Mutating a nanobody against a MarR-type protein

The target is an HTH marR-type domain-containing protein, or possibly one domain of it.

Target sequence: MARHPTKIVSSEHLVSEECTELSELEYALIMAGNAFNRWMVRCMSAAGEKDMTAIEVSLLHHVSHRERRKKLADICFVLNIEDTHVATYALKKLVARGYVTSEKNGKEVFFSATDAGRALCDRYREVRESCLIATLRESGLTSQQIGEAAQLMRNASGLYDTAARAAASL

Starting nanobody sequence: QVQLVESGGGLVQAGGSLRLSCAASGFTSSIDKSAWFRRAPGKEREFVAAIYARGGYTFYTDSVKGRFTISRDHAKNTVSLQMNSLRPEDTAVYYCATLLEREDDPYWGQGTRVTVSA

Modelled complex:
């Protein structure tokens, strides 16, 4: 039995009777993704670094987390980055800016944040508290709603990764 | 203490099969995803296959697609990699990785060696 469909006004040509809501989810992902990327860049600019891309911001925070060095393979696995050249290029730019260092230990390359990189992350966090967290308090979004959305996003990563691999075999 | 122990490696002729296993213990929270990586002599560690704990979704690097199958046994807390139609270029040390929910630092095993002879 087909579900009772919600009126779909975005990407109507992609609507499937199997799950009519999926096209709305995909449209929402596009909009939220673009907004989140702008947020990261704008937050970092306010924190003092105007020329970082969204991926460089993400990588700096990840490398700075827990103050331990990280391998490229670990970073890509955790952040779901398939193309290691994208991560490598961004990490090299962070190294050139003085926010990340790299070192070889045997056959492995490790990355870690510098004092400057950690200080930049701290300033980012301060901007985030005053701009994003303050806005969140007034949004009406609950912690439960946000937690459920986060879980859905983690599950959707597996769904889309599997579908993308199947498509590549066509 | 979280421990990952790989097994099942060995020497096999091209065209043969091996099944790798990764036994996990000491986890304090739910698993997000598990994966197999490999490092060939003189090369960097590369991704091979992953499986998400929720939904069981899998994905593979292109060079092993159709030949390798990753699977997970929830009851035994193990992740396996069935490797069929092995080629000499599959020769590597294979590493198991597991990322727990709400963590951003995966756990790694010590590796199991696979050698594929012509």
């Amino acid at each position: 039995m087909a579900r009772h469909p919600t009126k779909i006004v975005s990407s109507e040509h992609l609507v499937s009777e199997e799950c009519t809501e999926l096209s709305e989810l995909e449209y929402a992902l596009i909009m939220a993704g673009n907004a989140f990327n702008r947020w990261m860049v704008r937050c970092m600019s306010a924190a003092g670094e105007k020329d970082m891309t969204a991926i460089e911001v993400s990588l700096l925070h990840h490398v700075s987390h827990r103050e331990r060095r990280k391998k490229l393979a670990d970073i890509c696995f955790v952040l779901n980055i398939e193309d290691t050249h994208v991560a490598t290029y961004a990490l090299k730019k962070l190294v050139a800016r003085g926010y990340v260092t790299s070192e070889k230990n045997g056959k492995e390359v490790f990355f870690s944040a510098t004092d400057a990189g950690r200080a930049l992350c701290d300033r980012y966090r301060e901007v985030r508290e005053s701009c994003l967290i303050a806005t969140l308090r007034e949004s009406g979004l609950t912690s439960q709603q946000i937690g459920e959305a986060a879980q859905l996003m983690r599950n959707a990563s597996g769904l889309y990764d599997t579908a993308a691999r199947a498509a590549a075999s066509l | 203490q979280v421990q990952l122990v790989e097994s099942g490696g060995g020497l096999v002729q091209a065209g043969g099969s091996l099944r790798l296993s990764c036994a996990a213990s000491g986890f304090t929270s739910s698993i997000d995803k598990s994966a197999w990586f490999r490092r060939a002599p003189g090369k960097e560690r590369e991704f091979v296959a992953a499986i998400y704990a929720r939904g069981g979704y899998t994905f593979y690097t292109d060079s092993v697609k159709g030949r390798f199958t990753i699977s997970r046994d929830h009851a035994k807390n193990t992740v396996s990699l069935q490797m069929n139609s092995l080629r000499p270029e599959d020769t590597a040390v294979y590493y198991c990785a597991t990322l727990l929910e709400r963590e951003d630092d995966p756990y790694w095993g010590q590796g199991t060696r696979v050698t594929v002879s012509a």

The modelled site on the target includes a helix bearing Asp74, Phe77 and Val78, nearby loop residues His65, Arg66 and Arg68, a helical stretch from Gln151 to Arg165, and Glu108 on a strand. Every structure and binding effect described here is computed, not measured. Each mutant is made from the parent sequence, meaning the best nanobody so far. The starting design has no reliably modelled position on the target.

1. What does P106V do in CDR3, where the proline has no known target partner? Prediction: The mutant ranks lower and is dropped. Valine allows a more flexible backbone, but the complex remains uncertain, so contacts cannot explain the result.

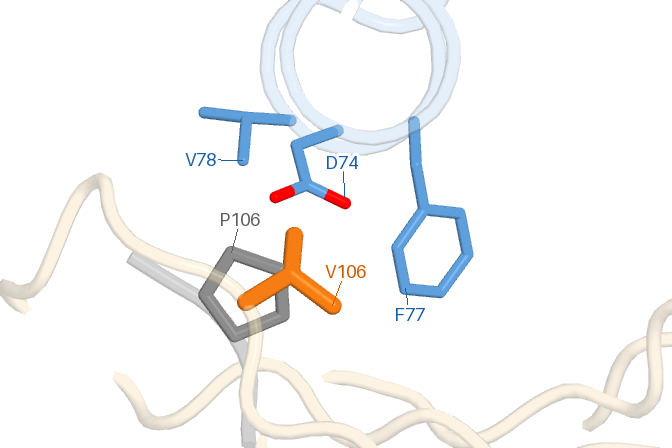
P106V with target Asp74, Phe77 and Val78; close-ups show the old side chain in gray, the new in orange and target residues in blue. The close-ups each come from a single predicted structure, whose polar contacts are dashed; the text goes by what most predictions agree on, which may be fewer bonds.

2. How does K33I fare, removing a CDR1 charge whose contacts are likewise undefined? Prediction: It is computed to be unfavorable, and lysine stays. The nanobody still cannot be placed reliably, leaving the cause open.

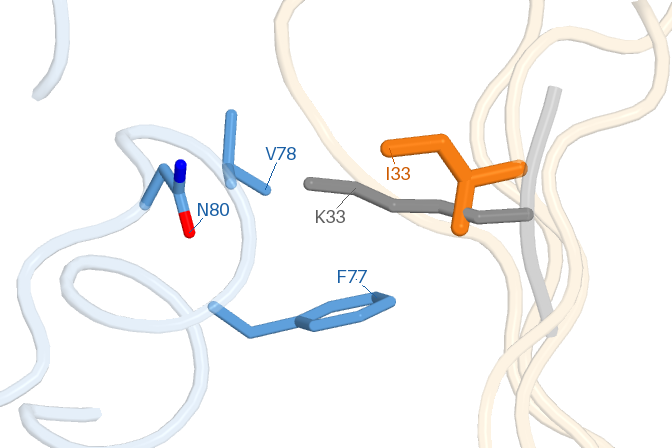
K33I with target Phe77, Val78 and Asn80.

3. What about Y52M+T58N, at two CDR2 residues with no established contacts? Prediction: The pair is inferior by the score and is discarded. No trustworthy interface emerges to say why.

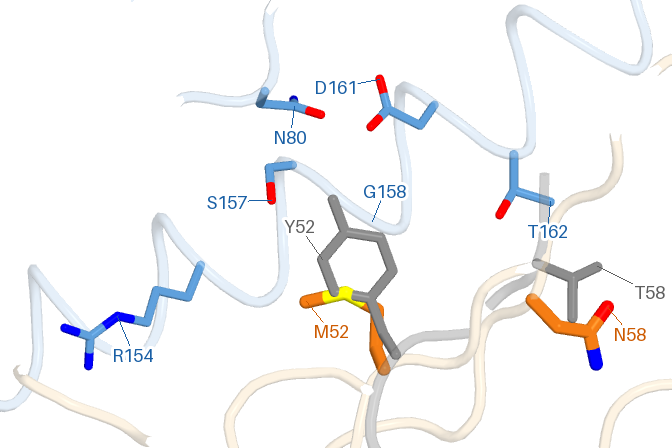
Y52M+T58N with target residues including Arg154, Gly158 and Asp161.

4. What follows from D32F+A97L, which puts larger hydrophobic side chains at CDR1 and CDR3 positions with no defined partners? Prediction: This is a predicted gain and becomes the parent sequence. A credible complex appears, with Phe32 against target Arg154 and Leu97 against target Phe77. A ring can lie along an arginine and leucine suits an aromatic surface, so either mutation, or both, could be responsible.

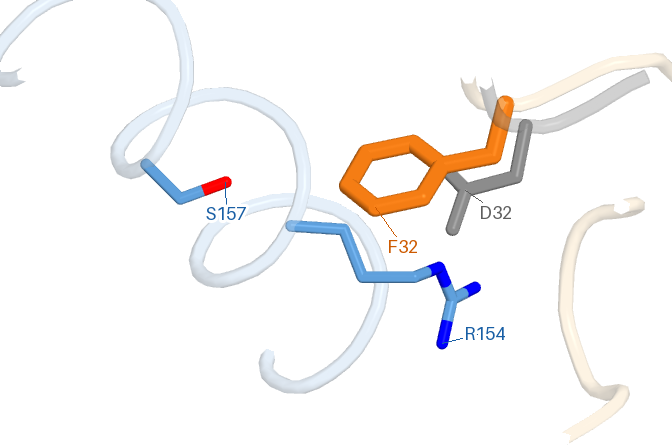
D32F with target Arg154 and Ser157.

5. In CDR2, Phe59 rests on target Arg165, while CDR3's Arg102 sits near the like charge of target Arg154. What does F59Q+R102E do? Prediction: It ranks lower, and the parent sequence stands. The nanobody's placement becomes uncertain again. Losing the ring may outweigh any relief of repulsion, but the two effects are not separated.

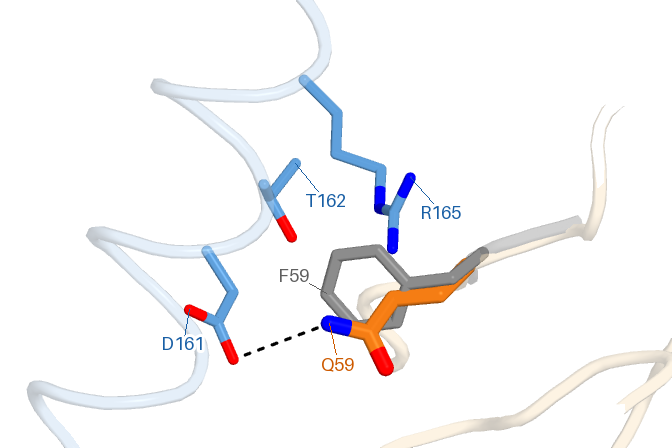
F59Q with target Asp161, Thr162 and Arg165.

6. In CDR3, Asp104 hydrogen-bonds to target His65, and Pro106 lies against target Asp74 and Val78. What comes of D104Y+P106V? Prediction: The mutant is far superior by the score, and both mutations are kept. Tyr104 leans on and hydrogen-bonds to target Arg154, while Val106 touches target Asp74. Binder Leu99 gains contact with target Phe77, and binder Glu103 with target His65 and Arg66. Binder Arg102 no longer crowds target Arg154, although a hydrogen bond to target Gln151 and a salt bridge to target Arg66 disappear. The benefit probably reflects a resettling of the loop. Notice that P106V, unfavorable alone in the starting design, is now part of a favorable pair.

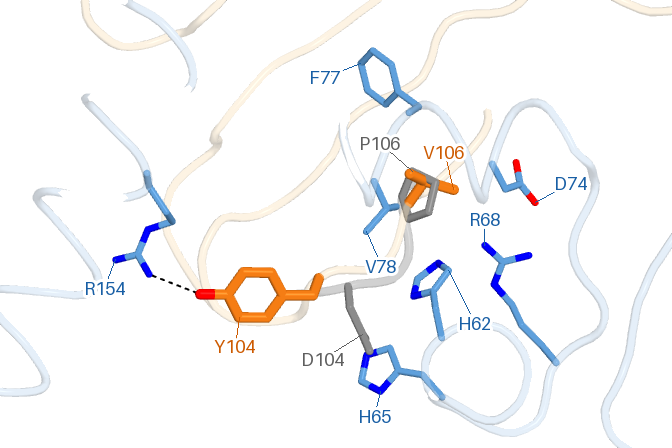
D104Y+P106V with target residues including His65, Asp74, Val78 and Arg154.

7. Binder Phe32 contacts target Arg154, and CDR2's Tyr57 covers target Gly158 and Thr162. What if F32Y+Y57F adds a hydroxyl to one ring and strips it from the other? Prediction: The exchange is a predicted loss and is not kept. Tyr32 hydrogen-bonds to the backbone of target Arg154, Phe57 also reaches target Leu159, and binder Tyr52 meets target Ser157. These added contacts do not explain the decline.

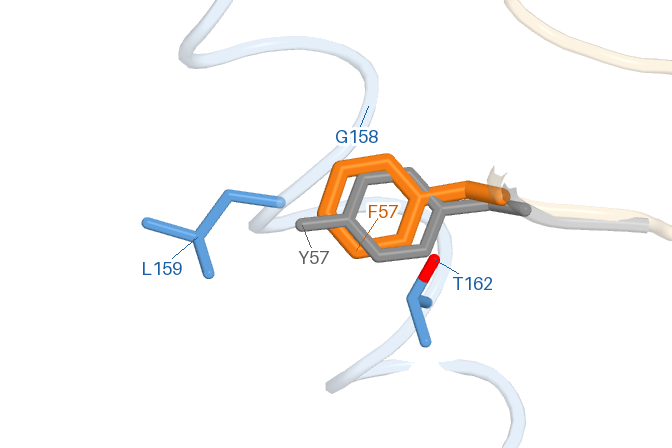
Y57F with target Gly158, Leu159 and Thr162.

8. Ser34 in CDR1 only grazes target Phe77. Does the extra methyl of S34T matter? Prediction: The ranking is essentially unchanged, and serine stays. Threonine's contact is just as marginal, which may be why. Binder Glu101 loses its salt bridge to target Arg154 without evident cost.

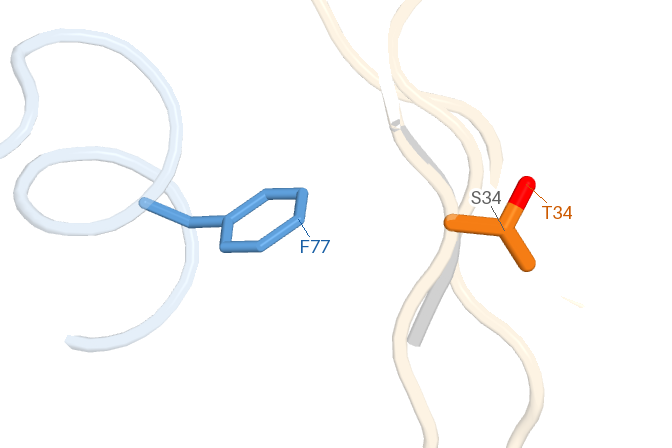
S34T with target Phe77.

9. In CDR2, Arg54 brushes target Gln151 and Asn155, and Phe59 lies across target Asp161, Thr162 and Arg165. How does R54L+F59L compare? Prediction: It is computed to be unfavorable and is set aside. Leu54 sits more firmly on the same partners, and Leu59 keeps those of the ring. New contacts also form with target Ser157, Asn155 and Arg66. Leucine may cover the helix less well than a flat ring, though neither mutation is tested alone.

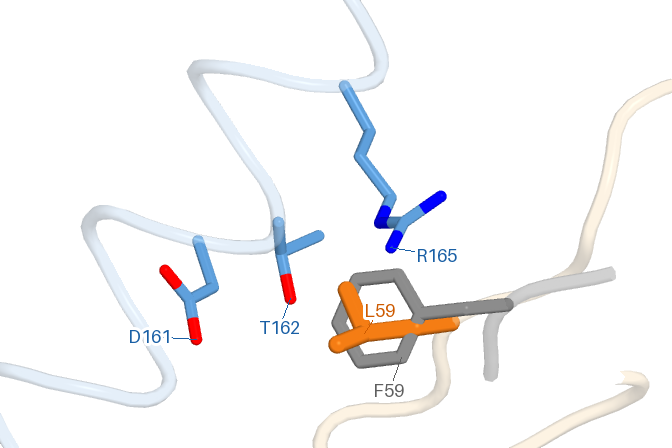
F59L with target Asp161, Thr162 and Arg165.

10. Binder Lys33 lies along target Phe77 and hydrogen-bonds to its backbone, while CDR3's Glu101 forms a salt bridge with target Arg154. What happens with K33L+E101Y? Prediction: The mutant ranks far lower and is rejected. The model no longer settles on a binding arrangement. Leucine's side chain cannot donate the hydrogen bond and tyrosine lacks the charge, so either loss may contribute.

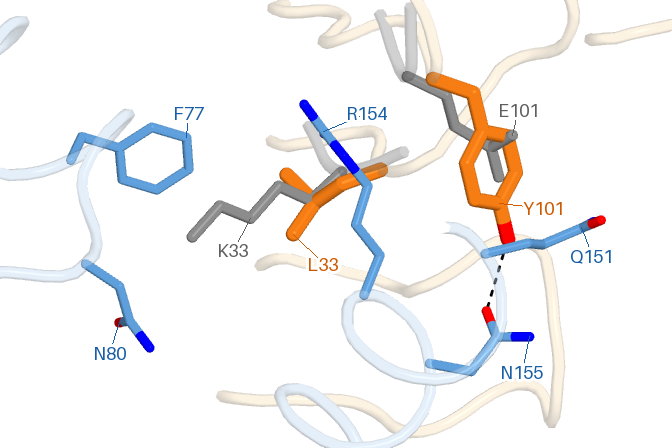
K33L+E101Y with target residues including Phe77, Gln151 and Arg154.

11. What does R54V do alone, given that binder Arg54 only skims target Gln151 and Asn155? Prediction: It is about level with the parent sequence, which is retained. Val54 rests against target Asn155. The position seems tolerant, which hints that F59L was the costly half of mutant 9, although valine is not leucine.

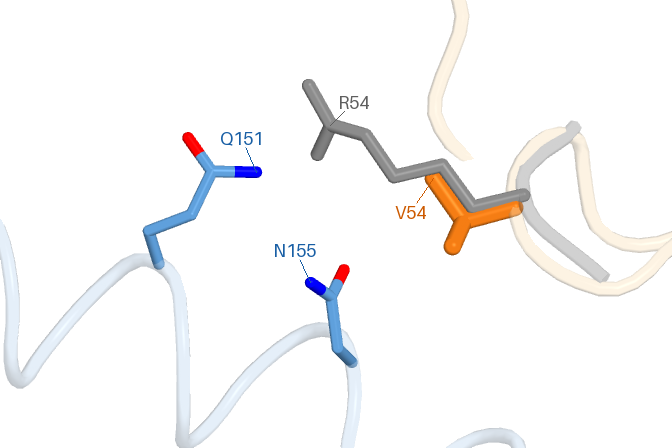
R54V with target Gln151 and Asn155.

12. Tyr107 in CDR3 has no lasting contact with the target. What is the effect of Y107D? Prediction: It is computed to be favorable and joins the parent sequence. Asp107 forms a salt bridge with target Arg68, so a charge matched to this basic loop is the likely reason. Binder Phe37, Val106 and Trp108 also gain contacts with target Phe77, Val78 and Ala73, respectively, while binder Glu103 loses its backbone hydrogen bond to target His65.

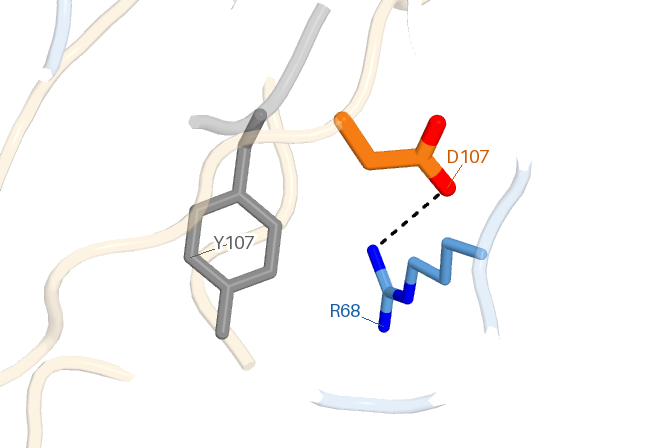
Y107D with target Arg68.

13. Binder Tyr104 hydrogen-bonds to target Arg154. What if Y104D restores the original aspartate? Prediction: The reversion is inferior by the score, so tyrosine remains. Asp104 returns to target His65 in place of Arg154. This single mutation supports a role for tyrosine in mutant 6, plausibly through its longer reach.

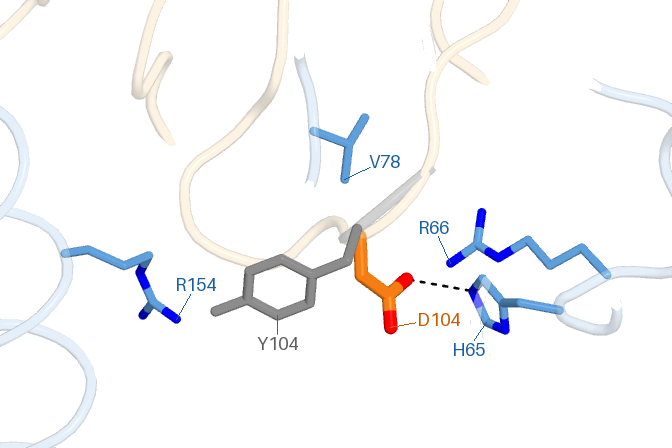
Y104D with target His65, Arg66, Val78 and Arg154.

14. Asp105 in CDR3 touches target His65 and Arg66 and pairs with the charge of target Arg68. What does lengthening it through D105E do? Prediction: The result is a predicted loss, and aspartate stays. Glu105 forms salt bridges with target Arg66 and Arg68 and reaches target Lys70, but binder Asp107 no longer nestles against that Arg68. The longer acid may disturb its neighbor's fit.

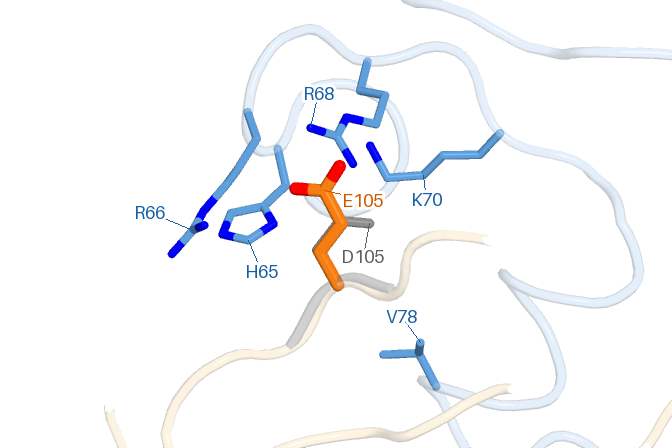
D105E with target residues including His65, Arg66, Arg68 and Lys70.

15. Thr58 in CDR2 has no persistent partner, and Leu99 in CDR3 sits on target Phe77 and Val78. Where does T58S+L99F land? Prediction: It ranks lower and is not adopted. Ser58 also lacks a steady partner, and Phe99 keeps leucine's. The backbone hydrogen bond to target His65 returns, but binder Phe37 and Asp107 lose packing against target Phe77 and Arg68, respectively. The bulkier ring may displace them, though T58S could also matter.

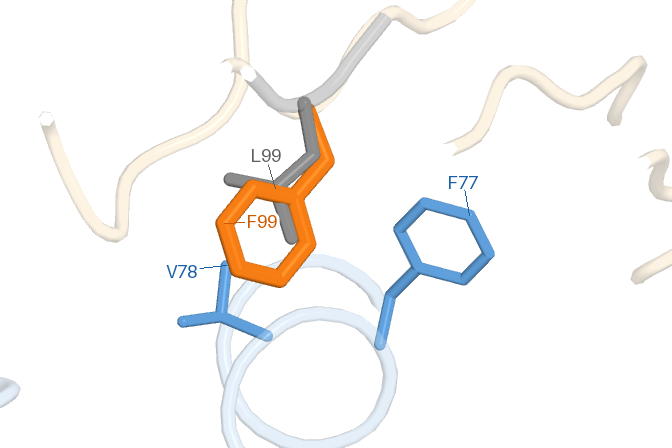
L99F with target Phe77 and Val78.

The best design overall is mutant 12, carrying D32F+A97L+D104Y+P106V+Y107D. It ranks far higher than the start and has a confidently predicted interface.

Final sequence: QVQLVESGGGLVQAGGSLRLSCAASGFTSSIFKSAWFRRAPGKEREFVAAIYARGGYTFYTDSVKGRFTISRDHAKNTVSLQMNSLRPEDTAVYYCLTLLEREYDVDWGQGTRVTVSA

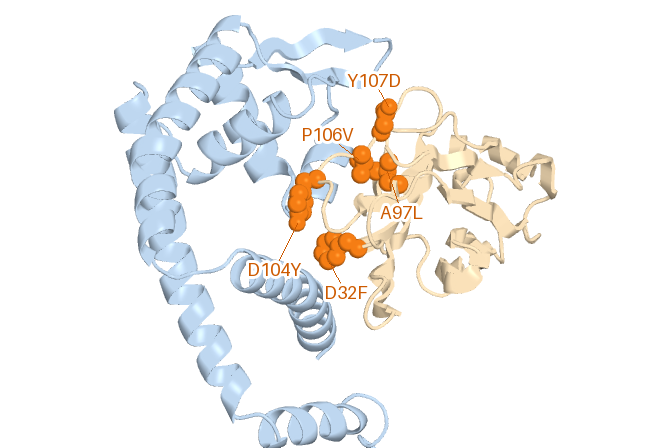
The final complex, with the target in pale blue, the binder in pale orange and side chains that differ from the start as orange spheres.

What, then, does this target want? The predictions favor hydrophobic packing around target Phe77 and Val78, supplied by binder Phe37, Leu97, Leu99 and Val106, with binder Lys33 hydrogen-bonding to the backbone there. At target Arg154 they favor the binder's aromatic Phe32, hydrogen-bonding Tyr104 and acidic Glu101. The target's basic loop suits short acids at binder positions 105 and 107. Binder rings Tyr52, Tyr57 and Phe59 cover the target helix from Gly158 to Arg165, and framework Arg39 and Arg45, never varied, pair with target Glu108.

Single mutations support binder Tyr104, Asp105 and Asp107 most directly, while positions 34 and 54 tolerate threonine and valine, respectively. The predictions argue against replacing binder Lys33 with an aliphatic residue or lengthening Asp105 and, less certainly because the mutations came in pairs, against removing the ring at 59 or enlarging Leu99. They do not reward extra contacts as such, since several mutants add some and still rank lower.